# Side-chain changes in a nanobody against a UPF0102 protein

The target is UPF0102 protein H8F25_02595, from Cyanobacteriota.

Target sequence: MRTAQQRQGDWAEQRALRLLRQRGWRLLDRQWRCRWGELDLVLRKGQRLLLVEVKARRPGACDGGGLAALRGEKRLRLARSWACWLAAHPDWQRSPVEMVAALVPLPPARLPVRWIRLEG

Starting nanobody, numbered sequentially along its chain: EVQLVESGGGLVQPGGSLRLSCAASGFSLIFYFMSWVRQAPGKGLEWIGRITTGGGTDYNPSLESLVTISRDNSKNTLYLQMNSLRAEDTATYYCARETYVFLADKLILYMDVWGQGTTVTVSS

Co-folded model of the target and the binder:
């Protein structure tokens, strides 16, 4: 059974994915799990890889500059999860990766998704 | 906050070996291609090689038999092993973080963060 929070995250993820597909990105993995964590979206466009962390935002939420940079624990979790993904996907081990956060406003907000490049 | 710090340089005799280290802080090496570059006195920069995000390596063909690039992700540290050193290998050695930009749909790699360098002198 999925919680309301999980359904909101899934909705936000699908909105981000739809926008990325419109820009020529193709999905490789979604909600990919390993022992250290989960990757929300991994996509490709030619030889480029994109790792997207999706954050659903409630109306009026303050997200500060902290979402623009990975914090210590999240940085380590993300790095370990990415290493696992690369080990499991040998065809992509020589491809550069870009990391972004997608800040997706939840209803009733009608604001656009914000895309923030992350420093891994 | 993003920083690269090389260490391990010094005086070494011809034929000797040396391992250089590059400690990265403020970012994780697994997300970037990383390069080693050297500059001999009075000369331009010479690219040595890189390690990719997945651990594959590419080397300058003229140096390939003499060097090995590796990394330890748990220590967030990049290494350059050099063997059979000659006087012509005397240089300042830099590690650099690669990044990219698309120009006319081409992926162009360039280096956005450099260390201060460590000096290797090969002399009797």
């Amino acid at each position: 059974m999925r919680t309301a929070q999980q359904r909101q995250g899934d909705w936000a993820e699908q909105r981000a994915l739809r926008l990325l597909r419109q820009r020529g990105w193709r999905l490789l993995d979604r909600q990919w799990r390993c022992r250290w964590g989960e990757l929300d979206l991994v996509l490709r466009k030619g030889q480029r890889l994109l790792l997207v962390e999706v954050k659903a935002r409630r109306p009026g939420a303050c997200d500060g500059g902290g979402l623009a940079a990975l914090r210590g624990e999240k940085r380590l979790r993300l790095a370990r999860s990415w290493a696992c993904w690369l080990a499991a996907h040998p065809d992509w081990q020589r491809s550069p990766v870009e990391m972004v956060a997608a800040l997706v406003p939840l209803p009733p907000a009608r604001l656009p998704v914000r895309w923030i490049r992350l420093e891994g | 906050e993003v920083q690269l710090v090389e260490s391990g340089g010094g005086l070494v005799q011809p034929g000797g070996s040396l391992r250089l280290s590059c400690a990265a802080s403020g970012f994780s090496l697994i997300f970037y291609f990383m390069s080693w570059v050297r500059q001999a006195p009075g000369k331009g920069l010479e690219w040595i090689g890189r390690i990719t995000t997945g651990g594959g390596t590419d080397y300058n063909p003229s140096l390939e038999s003499l060097v090995t690039i590796s990394r330890d992700n748990s220590k967030n540290t990049l290494y350059l092993q050099m063997n059979s050193l000659r006087a012509e290998d005397t240089a300042t050695y830099y590690c650099a973080r690669e990044t990219y930009v698309f120009l006319a749909d081409k992926l162009i790699l360039y280096m956005d963060v450099w260390g201060q360098g460590t000096t290797v002198t090969v002399s009797s």

All structures and outcomes here are computational predictions about the binding interface, not measurements.

1. Changing threonine 57 to tryptophan, in CDR2, is predicted to weaken binding greatly. The threonine only grazes the target's Arg94, yet with tryptophan the nanobody has no reliable placement on the target. So slight a contact does not explain the loss, though the large ring may crowd the loop.

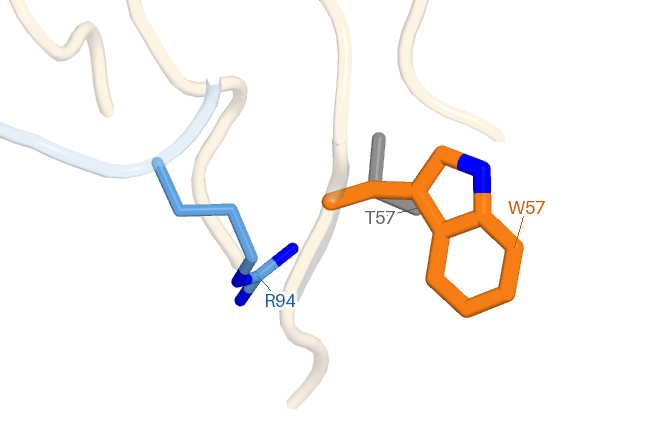
Threonine 57 to tryptophan near target Arg94, overlaid on the earlier pose, with the old side chain gray, the new one orange and target residues blue. Dashes in these pictures mark polar contacts in a single prediction; only those that persist from model to model count as bonds in the text.

2. Glycine 54 to threonine, also in CDR2, comes out far weaker than the running best in predicted binding. The glycine's backbone hydrogen-bonds to the backbone of target Gln93, while the variant cannot be placed with confidence. Glycine allows close approaches and tight turns that a branched side chain may obstruct.

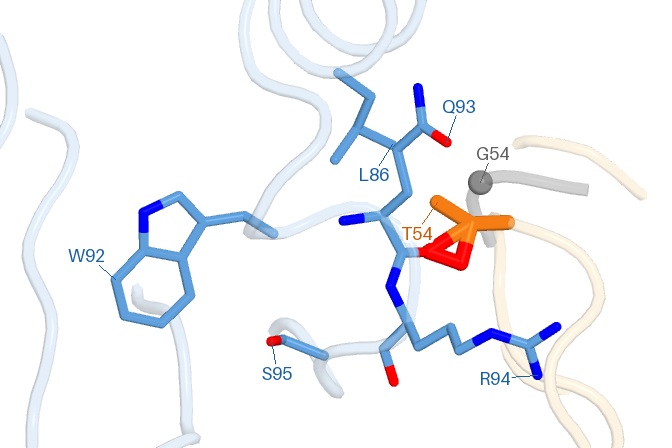
Glycine 54 to threonine, with target Leu86, Trp92, Gln93, Arg94 and Ser95.

3. With aspartate 58 changed to glutamine, modelled binding is much worse. This CDR2 aspartate forms a salt bridge with target Arg94, and no dependable complex emerges without it. Glutamine can hydrogen-bond but is neutral, which suggests that the negative charge matters.

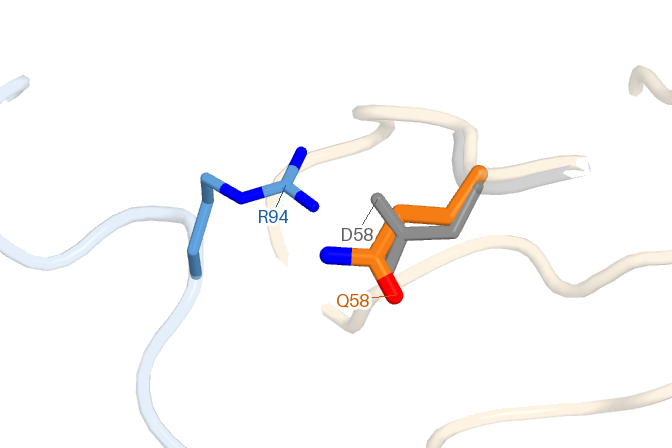
Aspartate 58 to glutamine, overlaid on the earlier pose beside target Arg94.

4. The phenylalanine 102 to tryptophan variant is set against the running best, and its predicted binding is superior. In CDR3, the phenylalanine rests against target Arg48, and the larger tryptophan reaches Gln47 as well. The added surface seems to outweigh a lost hydrogen bond between binder Tyr100 and target Glu98. This change is carried forward.

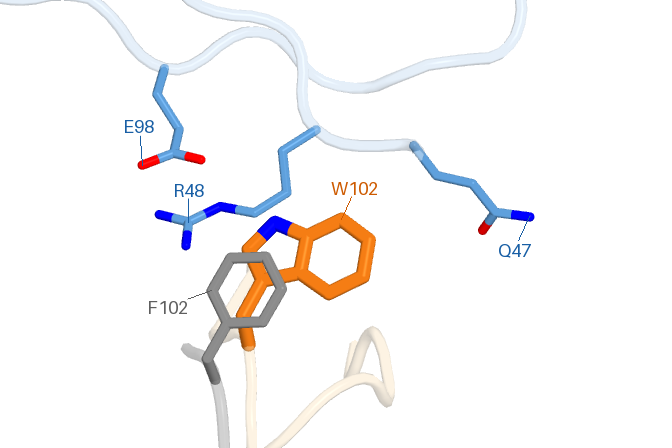
Phenylalanine 102 to tryptophan, with target Gln47, Arg48 and Glu98.

5. Judged against the running best, the serine 28 to threonine variant has a looser predicted hold. This CDR1 residue keeps its backbone hydrogen bond to target Gly120, adds a side-chain bond to that backbone and touches Ala79, while binder Trp102 gains a hydrogen bond to target Glu98. However, binder Ile30 leaves target Trp82, and target Glu119 loses its hydrogen bond from binder Tyr32 and its salt bridge with binder Arg97. The extra methyl group may shift CDR1 enough to cost more than it gains.

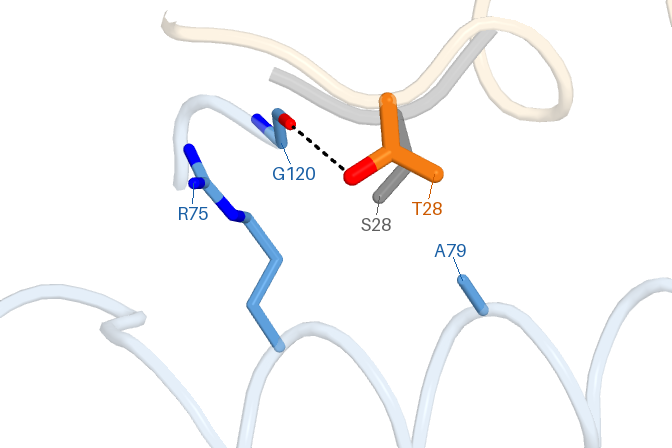
Serine 28 to threonine, with target Arg75, Ala79 and Gly120.

6. Glycine 54 to aspartate is predicted to leave the nanobody a far poorer binder. The complex, in which glycine bonds to the backbone of target Gln93, again becomes uncertain. Since threonine and aspartate differ chemically but fare alike, the likely problem is having a side chain here at all.

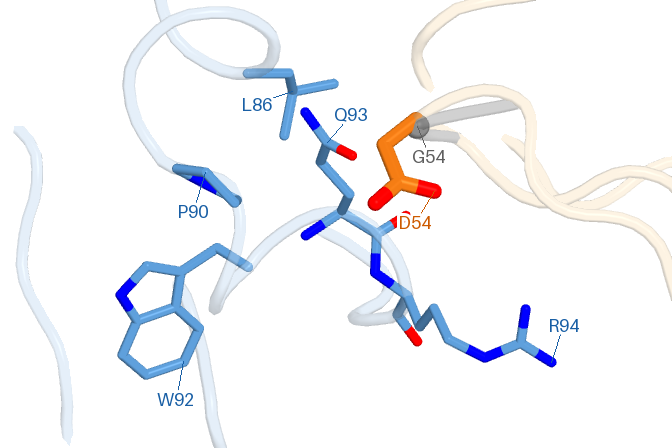
Glycine 54 to aspartate, overlaid on the earlier pose among target Leu86, Pro90, Trp92, Gln93 and Arg94.

7. Changing glycine 56 to leucine is predicted to strengthen binding. This CDR2 glycine hardly reaches target Arg94, whereas leucine lies against both Gln93 and Arg94. Even polar residues have carbon stretches that a nonpolar side chain can cover, which may explain the gain despite binder Ile30 slipping away from target Trp82 and Leu86. Leu56 joins Trp102 in the running best.

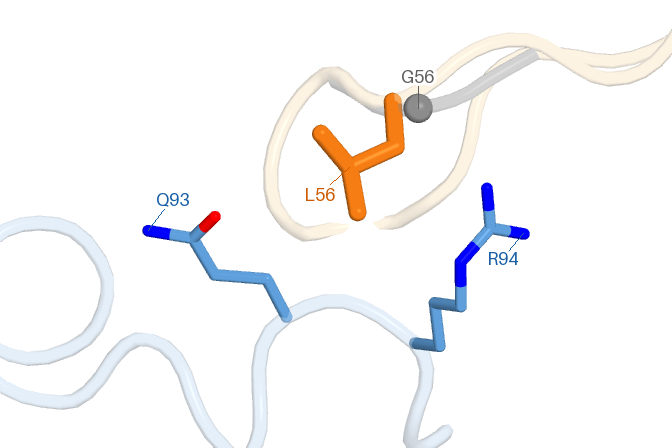
Glycine 56 to leucine, with target Gln93 and Arg94.

8. Leucine 107 to asparagine, in CDR3, gives weaker computed binding than the running best. Leucine sits against target Pro96, while asparagine meets Arg48 instead. Binder Trp102 trades target Gln47 and Arg48 for Leu50, binder Tyr100 reaches target Arg48, and binder Thr99 hydrogen-bonds to target Arg117. These new contacts apparently cannot make up for the losses, including nonpolar cover over the proline ring.

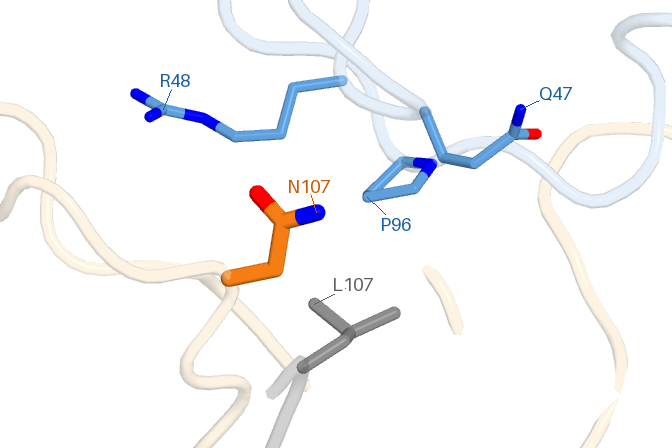
Leucine 107 to asparagine, with target Gln47, Arg48 and Pro96.

9. With isoleucine 30 changed to aspartate, predicted binding is much worse. The CDR1 isoleucine nestles against Ala79 and Ala83 on a target helix, and the variant finds no convincing binding position. Alanines offer a carboxylate nothing in exchange for the water it must shed, a plausible reason for the loss.

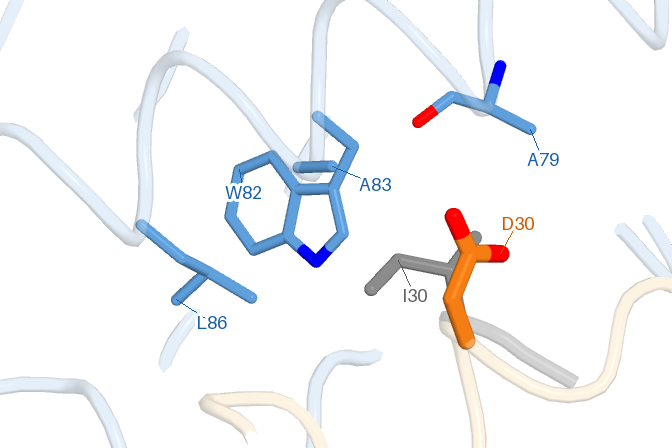
Isoleucine 30 to aspartate, overlaid on the earlier pose with target Ala79, Trp82, Ala83 and Leu86.

10. Set against the running best, the leucine 56 to threonine variant is far inferior in modelled binding. The shorter side chain keeps contact with target Arg94 but loses Gln93. Glycine lacks that contact too, so it may not explain the whole drop; threonine's branching next to the backbone could also strain CDR2.

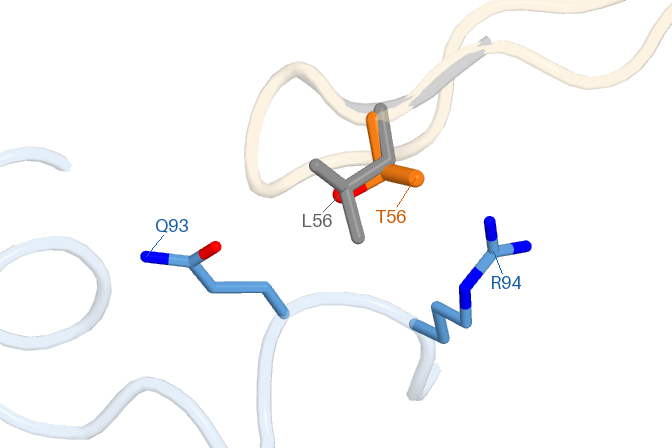
Leucine 56 to threonine, with target Gln93 and Arg94.

11. The valine 101 to serine variant has a firmer predicted hold than the running best. In CDR3, valine makes no lasting target contact, and serine only brushes target Arg48. Elsewhere, binder Ile30 regains target Trp82 and Leu86, binder Val2 meets target Glu119, and binder Trp102 leaves target Gln47 and Arg48. The benefit therefore looks indirect, perhaps because a small polar residue lets the loop settle differently. Ser101 is kept alongside Leu56 and Trp102.

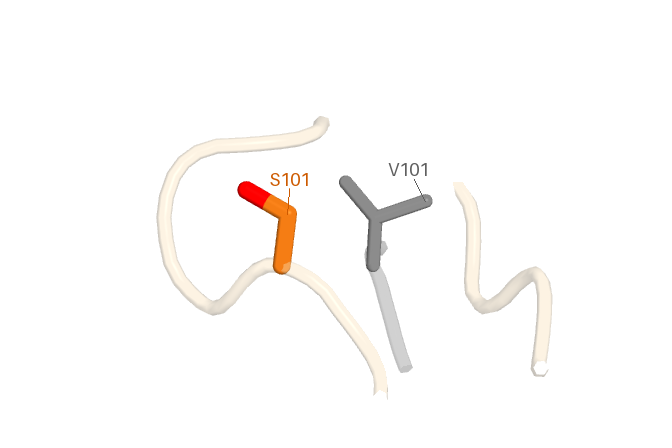
Valine 101 to serine, with the previous binder overlaid on the new pose and no target residue near enough to draw.

12. Glycine 26 to alanine is predicted to leave the nanobody about as good a binder as before. The CDR1 glycine's backbone hydrogen bond to target Arg75 gives way to glancing contacts with Arg75, Glu119 and Gly120. That bond seems to contribute little, and the running best keeps glycine.

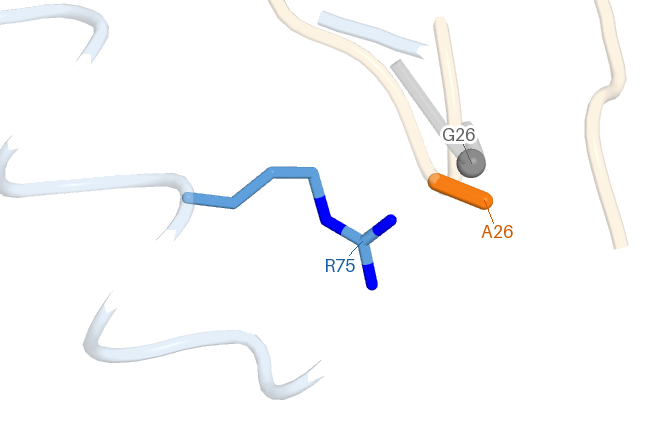
Glycine 26 to alanine, with target Arg75.

13. Changing leucine 107 to tyrosine is predicted to leave binding essentially unchanged. Both side chains lie against target Arg48 and Pro96, so the ring appears to do the leucine's job. Binder Tyr32 gains contact with target Glu119, while binder Thr99 loses its hydrogen bond to target Arg117. Leucine stays.

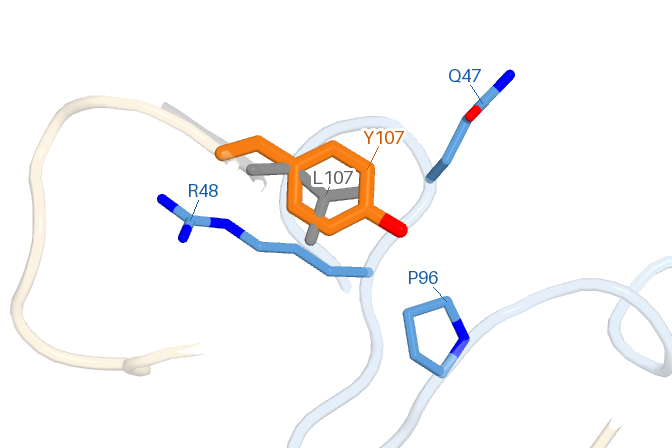
Leucine 107 to tyrosine, with target Gln47, Arg48 and Pro96.

14. Tryptophan 102 to phenylalanine comes out weaker than the running best in predicted binding. By now the tryptophan lies on a largely nonpolar patch of target Trp25, Leu50, Glu98, Val100 and Trp115. Phenylalanine keeps most of this but replaces the packing against Glu98 with a backbone hydrogen bond, and the backbone of binder Ser101 bonds to target Arg48. As in variant 4, the larger ring is favored, probably because it covers more surface.

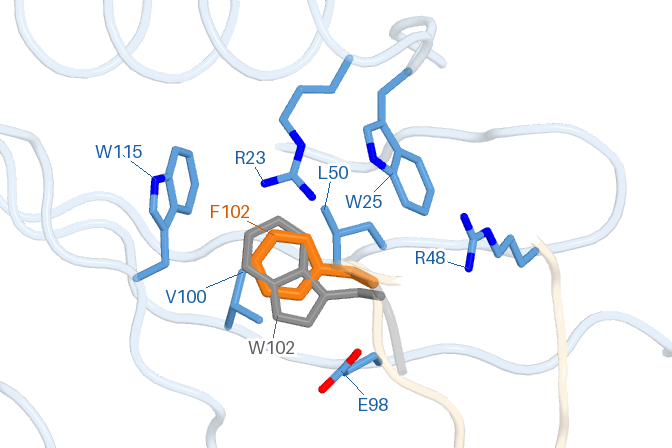
Tryptophan 102 to phenylalanine, with target Trp25, Leu50, Glu98, Val100 and Trp115 among the residues drawn.

15. With threonine 52 changed to glutamine, computed binding is much worse. Either residue at this CDR2 position touches target Arg94, but only threonine hydrogen-bonds to the backbone of target Gln93. Glutamine's polar group probably sits too far out to reproduce the geometry of the short hydroxyl.

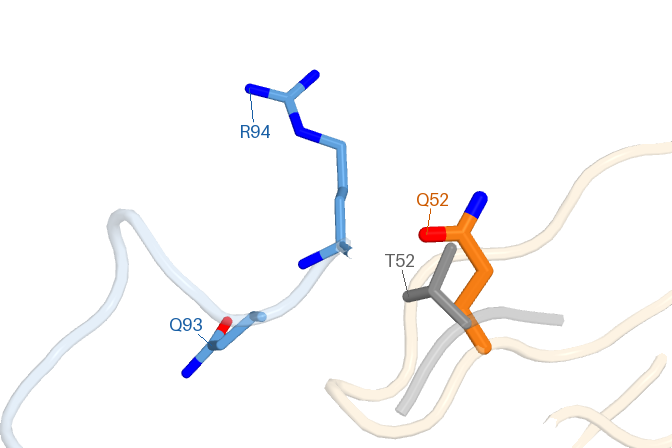
Threonine 52 to glutamine, with target Gln93 and Arg94.

16. The leucine 107 to phenylalanine variant is practically indistinguishable from the running best in predicted binding, and is not kept. Contacts with target Arg48 and Pro96 persist. Leucine, tyrosine and phenylalanine all serve where asparagine falls short in an earlier design, suggesting a need for nonpolar bulk more than an exact shape.

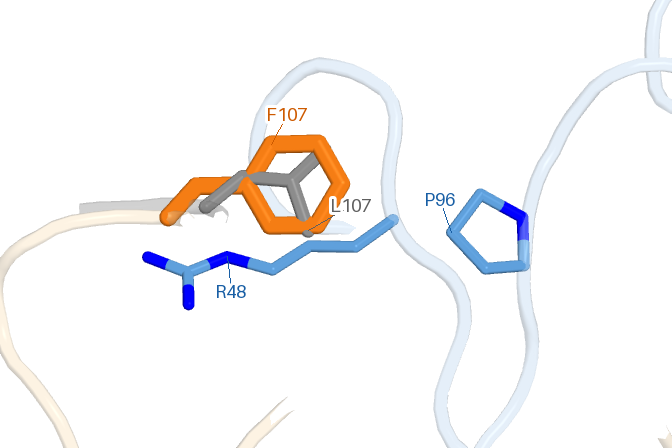
Leucine 107 to phenylalanine, with target Arg48 and Pro96.

17. The glycine 26 to phenylalanine variant's modelled hold is neither clearly firmer nor looser than that of the running best. The backbone hydrogen bond to target Arg75 disappears, and phenylalanine merely skims that residue. With small and large replacements both tolerated, this position probably lies at the open rim of the interface. Glycine remains.

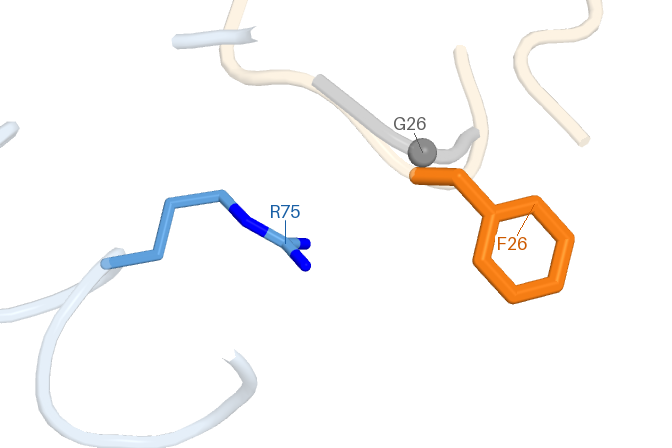
Glycine 26 to phenylalanine, with target Arg75.

18. Leucine 109 to aspartate is predicted to make the nanobody a far poorer binder. The CDR3 leucine presses against target Pro96, whereas aspartate makes no persistent contact. Binder Tyr100 also loses its contact with target Arg48 and its hydrogen bond to the backbone of target Leu49, and binder Val2 parts from target Glu119. The leucine may both cover the proline and brace the loop.

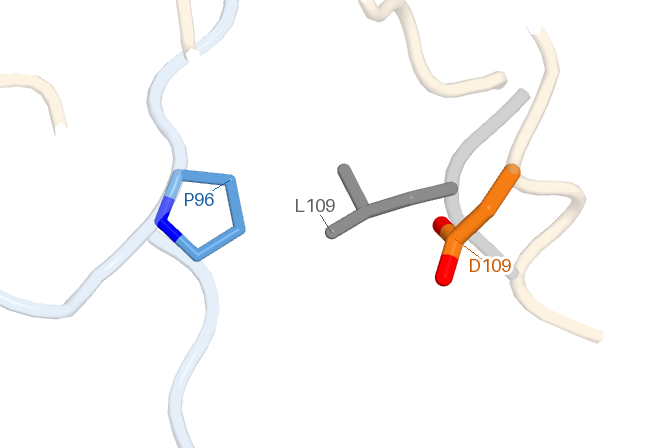
Leucine 109 to aspartate, with target Pro96.

The best design overall is variant 11, which combines glycine 56 to leucine, valine 101 to serine and phenylalanine 102 to tryptophan. It is predicted to bind far better than the start, and its interface is modelled with confidence.

Final sequence: EVQLVESGGGLVQPGGSLRLSCAASGFSLIFYFMSWVRQAPGKGLEWIGRITTGGLTDYNPSLESLVTISRDNSKNTLYLQMNSLRAEDTATYYCARETYSWLADKLILYMDVWGQGTTVTVSS

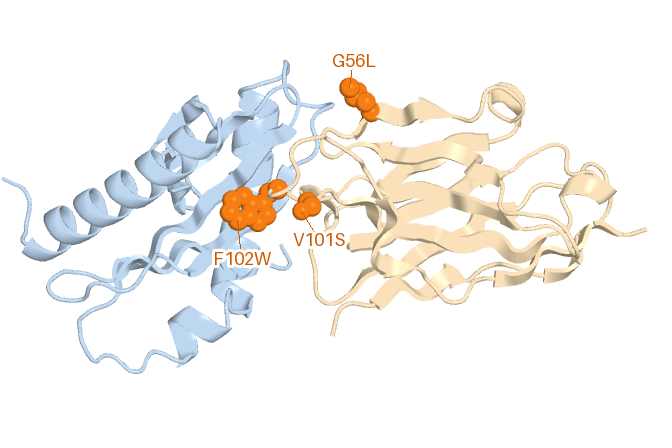
The whole final complex, with the target pale blue, the binder pale orange and the side chains that differ from the start as orange spheres.

Against the target's Gln93 to Ser95 loop, the predictions favor a closely fitted CDR2: a short hydroxyl side chain at 52, glycine at 54, leucine at 56 and a negative charge at 58 facing target Arg94. In CDR1 they favor serine at 28 and a nonpolar residue at 30 against the target helix, which binder Phe31 also contacts, although no variant tests it. In CDR3 they favor serine over valine at 101, tryptophan at 102 on the patch around target Trp25 and Leu50, and nonpolar bulk at 107 and 109 over target Pro96.

Binder position 26 tolerates both small and large replacements, and 107 accepts aromatic rings, without predicted gain. The predictions argue against a negative charge at 30 or 109, a small polar residue at 107, threonine at 28 or 56, glutamine at 52 or 58, and added bulk at 54 or 57.